# Tuning a minibinder against a TraR/DksA zinc finger protein

The starting design is a 75-residue, three-helix minibinder that rests mainly through its first two helices on the target, a TraR/DksA C4-type zinc finger protein from an Omnitrophica bacterium.

Target: MTLTRAEKEEIKAAIEARIREIEASLPSLEDTAKPVEPDVSLGRLTRMDAMQIQQMQEANLQVARSNIERLHHSLQIIDTEQFGRCRYCKNMIGLERLKALPESTMCINCAEKFGR

Starting design: SKPIREIFESFEFPVYQIAKFALEKFGPDAEEKAIELLRKYAEFAAAKAGRPDVAERLFDKFREKLLELLKAIRQ

In helix 1, F13 nestles against target I22, L29 and V63, while Y16 and K20 reach target L101 and E103. In helix 2, K40 pairs with target D49, Y41 covers target I53 and M56, and F44 fills a largely nonpolar patch around target L45.

All structures and binding outcomes here are computer predictions, not measurements. Each mutant is compared with the reference, the best design so far. Residues belong to the binder unless marked as the target's.

## Y16D and K48S

Q: Would you keep the Y16D/K48S mutant or drop it?

A: Drop it; predicted binding suffers badly. Y16 touches target R18, L101 and E103, and K48 touches target T32. The mutant cannot be placed reliably, so lost packing is only a plausible cause.

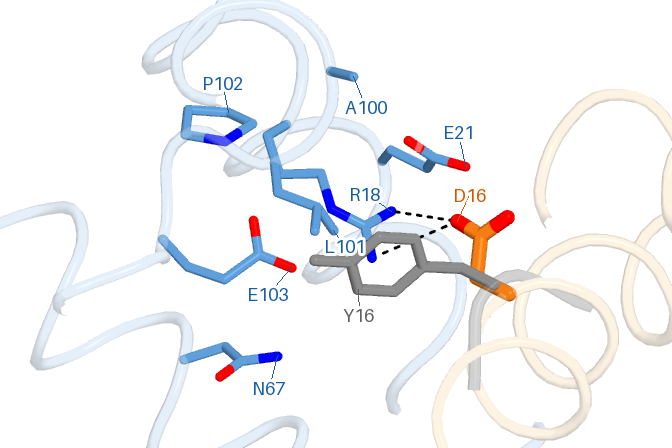
Y16D near target R18, L101 and E103, with the old side chain gray, the new one orange and target residues blue. Throughout, dashed lines are the polar contacts of just the one model drawn; the text follows the consensus of the predictions, so the two can differ.

## Q17M and Y41L

Q: Is Q17M/Y41L expected to enhance or reduce affinity?

A: It is expected to enhance it. M17 trades a hydrogen bond to target N60 for packing that extends to target V63. L41 gives up tyrosine's hydrogen bonds and only grazes target I53 and M56, while F11 and P14 gain contacts. Helix 1 may settle better. This becomes the reference.

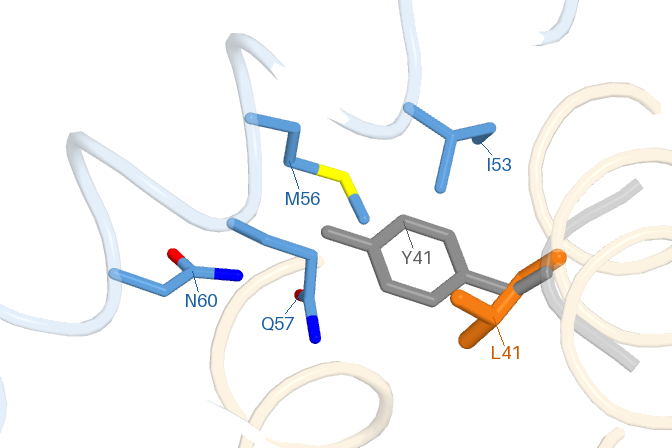
Y41L beside target I53, M56, Q57 and N60.

## I73A and Q75R

Q: Could you tell me whether I73A/Q75R makes a weaker binder?

A: Not weaker, just about equivalent in the prediction. Contacts with target A100 and E96 fade, suggesting that these side chains contribute little. The reference stays.

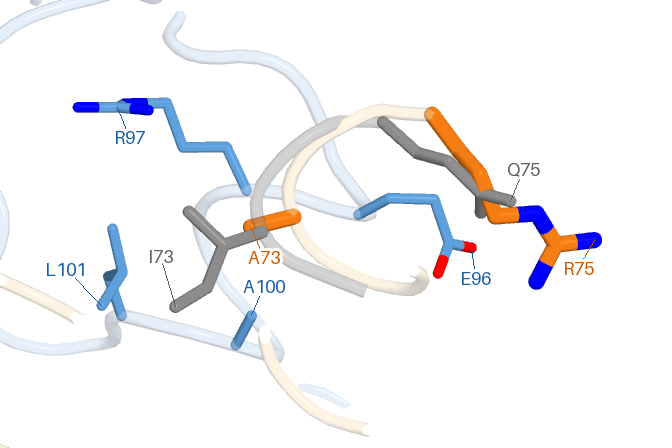
I73A and Q75R near target E96 and A100.

## F11L, K25Y and L41F

Q: What happens to binding with F11L/K25Y/L41F?

A: It is predicted to get far weaker. L11 loses target T32, and position 25 still makes no lasting contact. F41 packs more fully on target I53, M56 and Q57, but P14 and I18 lose their hold there, perhaps crowded out.

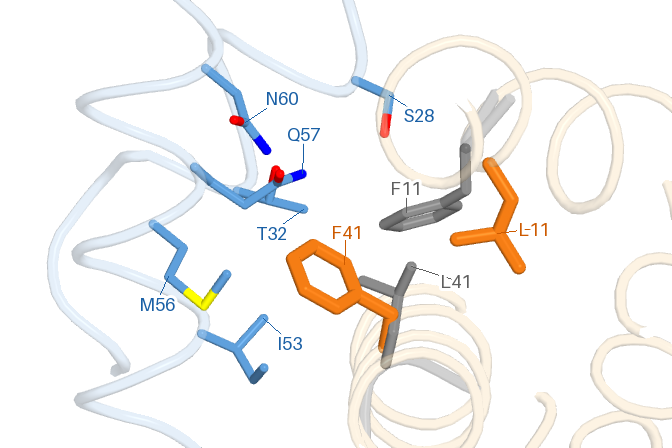
L41F and F11L with target T32, I53, M56 and Q57.

## E24I and F44W

Q: Would you keep E24I/F44W or drop it?

A: Drop it; modelled binding suffers. Position 24 remains marginal. W44 reaches additional residues, target V36 and L42, yet F11, F13 and P14 each lose a contact. The larger ring may gain at helix 1's expense.

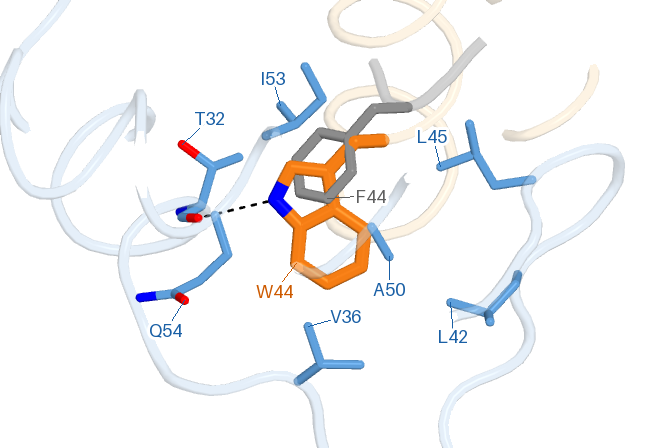
F44W among target T32, V36, L42 and L45.

## E12N, E24R and Q75R

Q: Should E12N/E24R/Q75R enhance or reduce affinity?

A: It is expected to do neither. N12 removes a negative charge beside target E21, R24 only brushes target G115, and R75 leaves target E96. Small gains and losses may cancel, and the reference stays.

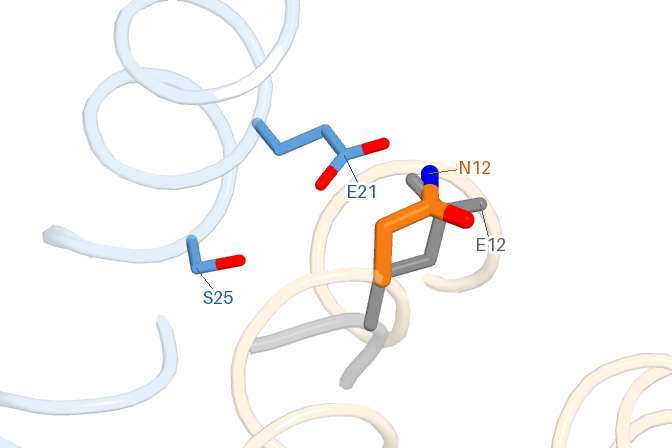
E12N beside target E21 and S25.

## I18M and L41N

Q: I wonder, does I18M/L41N weaken binding?

A: Yes, the prediction is a weaker binder. M18 loses target M56. N41 hydrogen-bonds to target Q57, but its polar amide may be poorly suited to lying against target I53.

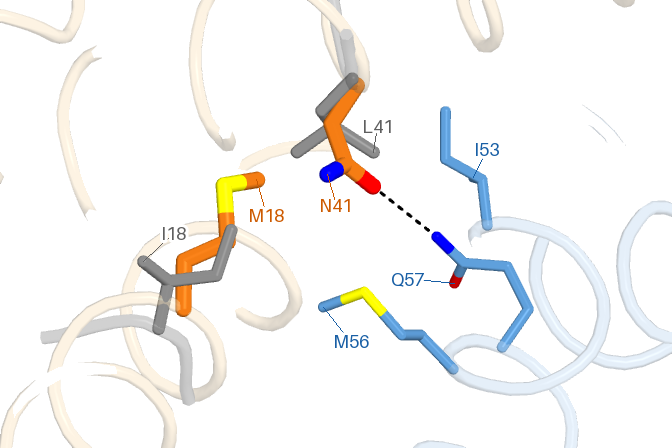
L41N and I18M near target I53, M56 and Q57.

## F11M and M17I

Q: What happens if we go with F11M/M17I?

A: Predicted binding is roughly unchanged. M11 loses target T32, while I17 keeps target N60 but loses target V63. Neither lost contact seems essential. The reference stays.

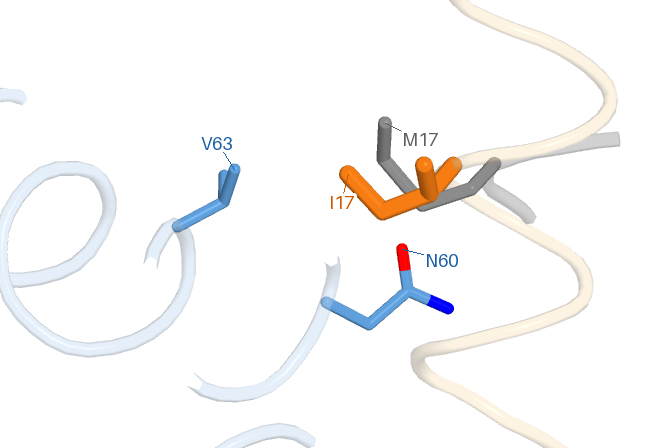
M17I beside target N60 and V63.

## P14S, M17T and L37Q

Q: Is P14S/M17T/L37Q one to keep or drop?

A: Drop it; computed binding falls sharply. S14 and T17 add hydrogen bonds to target Q57 and N60, while Q37 loosens the packing on target M56. Polar contacts appear to be a poor exchange here, perhaps because water already satisfies these groups.

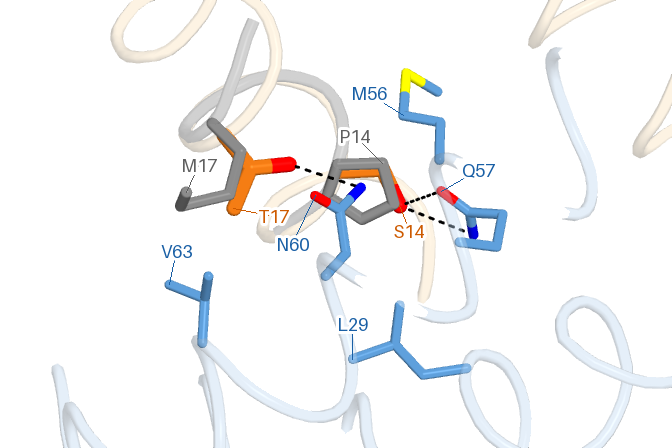
P14S and M17T near target M56, Q57 and N60.

## S10Q and F13N

Q: Is S10Q/F13N likely to be affinity-enhancing or affinity-reducing?

A: It is expected to be strongly reducing. Q10 gains packing on target S28, and N13 hydrogen-bonds to target R18 and S25. However, the ring's contacts with target N60, V63 and A64 vanish, probably leaving that site underfilled.

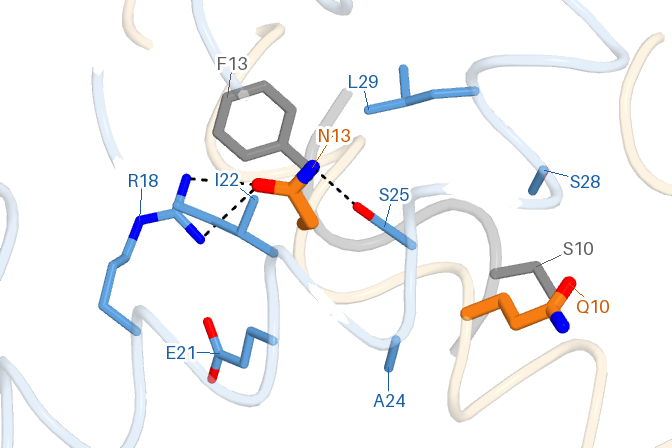
F13N and S10Q near target R18, I22, S25 and S28.

## E12L and A47D

Q: Could you tell me if E12L/A47D weakens the binder?

A: Yes, it is modelled as weaker. L12 still touches target E21, now without repulsion. D47 largely loses alanine's packing on target L42, and a charge beside that leucine is the likelier culprit.

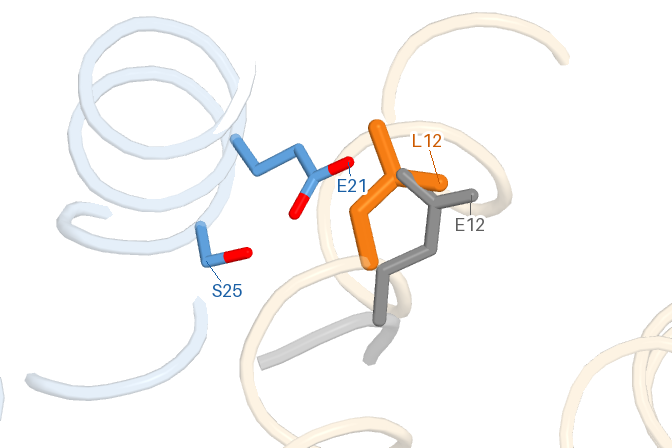
E12L beside target E21 and S25.

## M17L and L37H

Q: What does M17L/L37H do to binding?

A: Predicted binding gets far weaker. L17 retains target N60 and V63, and H37 retains target M56, so these contacts do not explain the drop. Histidine's polarity or the accompanying shift in F13's contacts may matter.

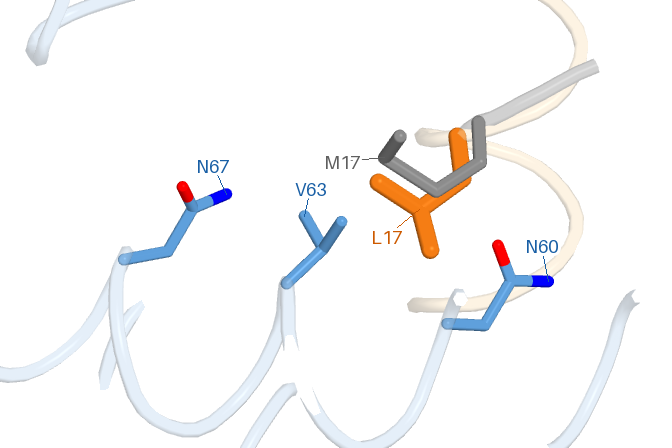
M17L near target N60, V63 and N67.

## F44L and I73V

Q: Would you keep F44L/I73V or drop it?

A: Drop it; predicted binding suffers. L44 holds target L45 and I53 but no longer reaches target T32 or A50. V73 only skims target A100. Since alanine is tolerated at 73, the missing ring is the probable cause.

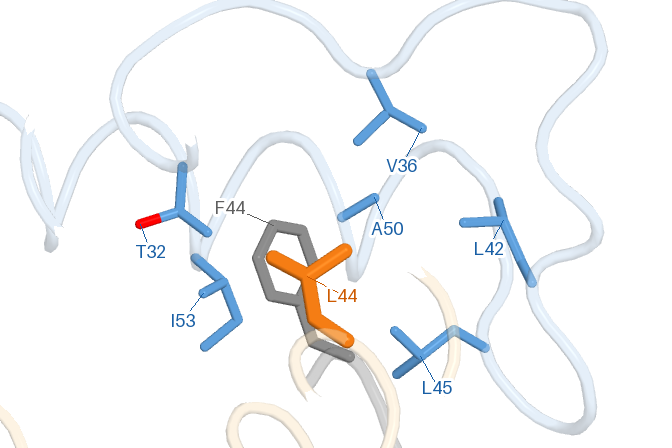
F44L among target T32, L45, A50 and I53.

## P14D and K48V

Q: Would P14D/K48V raise or lower affinity?

A: It is expected to lower it. D14 replaces packing on target Q57 with a hydrogen bond, and V48 cannot form lysine's salt bridge to target D31. K2 picks up that bridge, but F13 loses target N60 and V63, suggesting a disturbed helix 1.

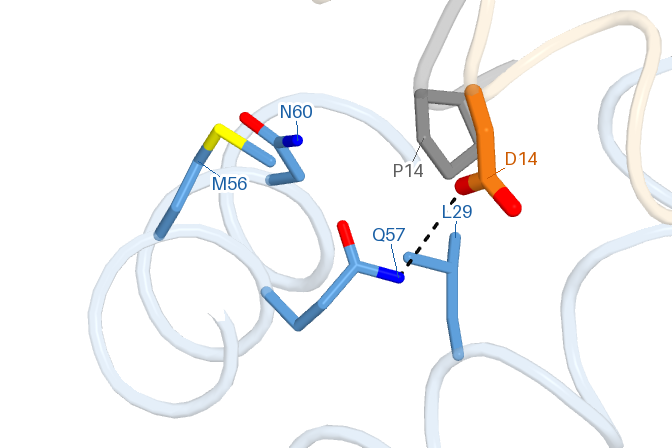
P14D near target L29, Q57 and N60.

## I18Y and K40L

Q: Might I18Y/K40L make this a weaker binder?

A: Yes, weaker by prediction. Y18 still touches target M56. L40 keeps only target I53, giving up a salt bridge to target D49 and a hydrogen bond to target Q52, which plausibly accounts for the decline.

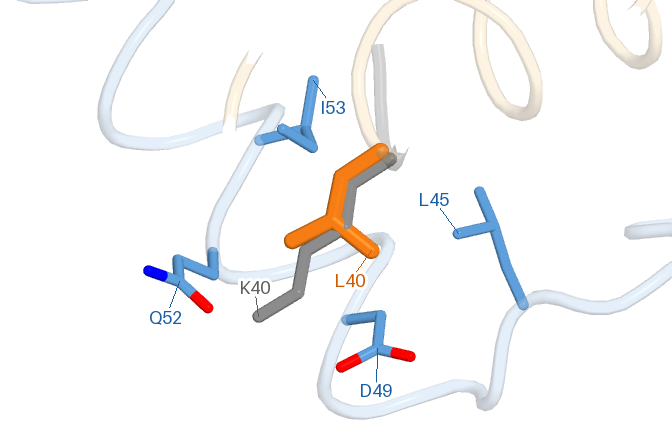
K40L beside target L45, D49, Q52 and I53.

## F13H, Y16R and L23V

Q: What happens to binding with F13H/Y16R/L23V?

A: It is predicted to improve. H13 keeps a ring against target I22 and adds a hydrogen bond to target R18. R16 leaves target E103 for a salt bridge with target E21 and a hydrogen bond to the backbone of target A100, which may outweigh repulsion from target R18. V23 just grazes target I108 and E112. All three enter the reference.

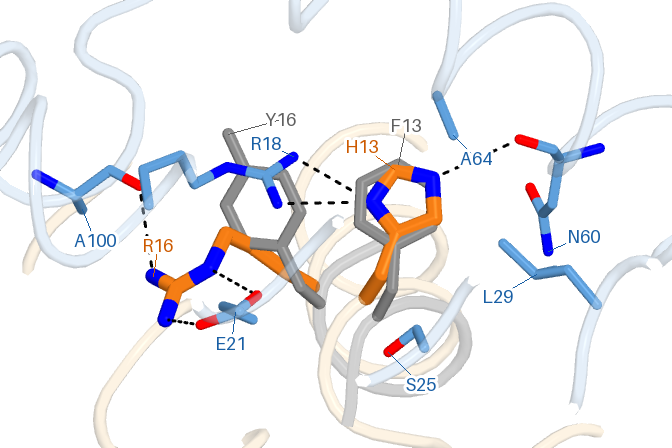
F13H and Y16R near target R18, E21, S25 and A100.

## E12A and L38A

Q: Would you keep E12A/L38A or drop it?

A: Keep it; modelled binding improves, making this the reference. A12 touches target E21 without a like charge, possibly helping R16's salt bridge. Position 38 has no lasting target contact before or after, so any contribution would be indirect.

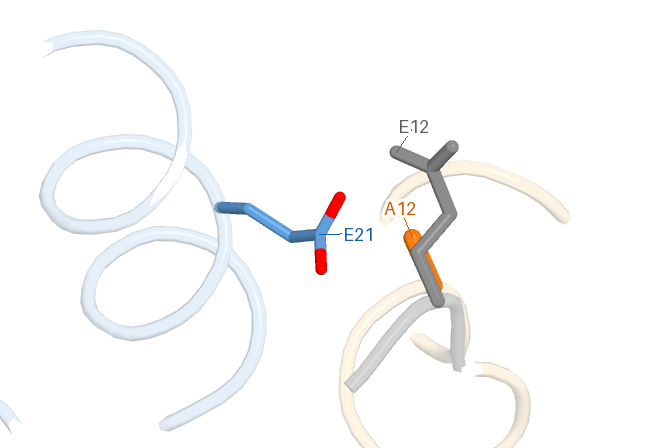
E12A beside target E21.

## E24H and F44K

Q: Is E24H/F44K expected to enhance or reduce affinity?

A: It is expected to reduce it greatly. H24 forfeits the salt bridge that E24 now makes with target R97. K44 loses target L45 and A50, and its charge probably suits this nonpolar patch poorly.

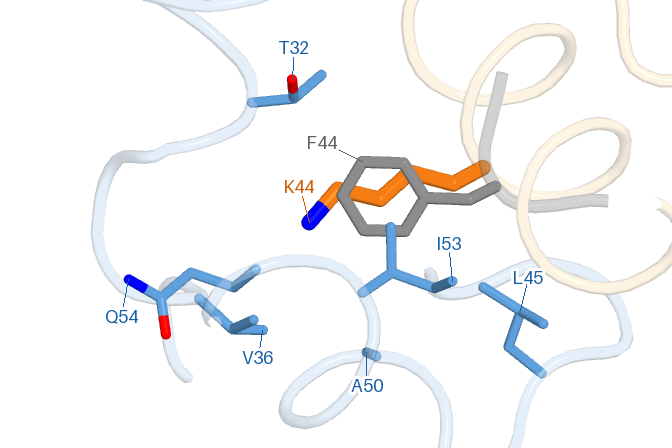
F44K among target T32, L45, A50 and I53.

## M17Q, K20V and K25E

Q: I wonder whether M17Q/K20V/K25E gives a weaker binder?

A: Yes, far weaker in the prediction. Q17 adds a hydrogen bond to target R18, V20 stays on target L101, and E25 leaves target G115. E24's bridge to target R97 also breaks, but the contacts single out no one cause.

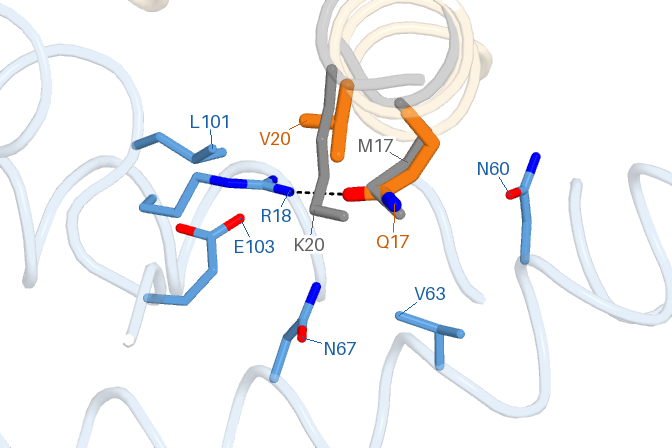
M17Q and K20V near target R18, N60 and L101.

## The resulting design

The best design overall carries E12A, F13H, Y16R, Q17M, L23V, L38A and Y41L. It is predicted to bind far better than the start, with a confidently modelled interface.

Final design: SKPIREIFESFAHPVRMIAKFAVEKFGPDAEEKAIELARKLAEFAAAKAGRPDVAERLFDKFREKLLELLKAIRQ

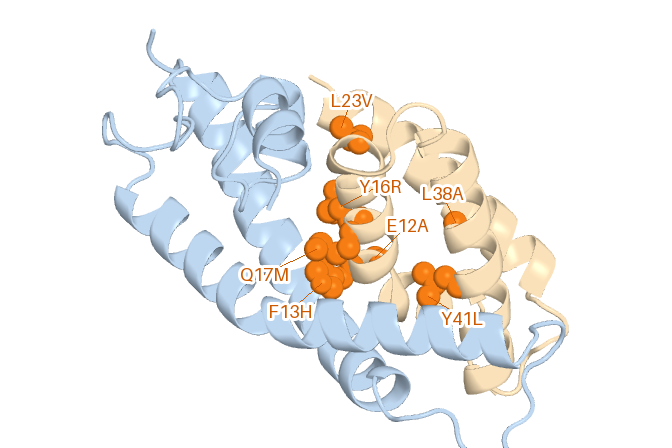
The final complex, with the target pale blue, the binder pale orange and substituted side chains as orange spheres.

## What this target wants

Because substitutions come in groups, individual preferences are inferences. On helix 1, the predictions favor a ring at 13 against target I22, with histidine adding a hydrogen bond. They also favor arginine at 16 and a small neutral residue at 12, both facing target E21, along with proline at 14 and a nonpolar side chain such as methionine at 17.

On helix 2, they favor leucines at 37 and 41 near target I53 and M56, phenylalanine at 44, and alanine at 47 against target L42. Salt bridges border this packing: K40 with target D49, K48 with target D31 and, from helix 1, E24 with target R97.

The predictions argue against placing charges at 44 or 47, resizing the side chain at 44, and trading packing at 13, 14, 17, 37 or 41 for small or flexible polar groups, even when those add hydrogen bonds.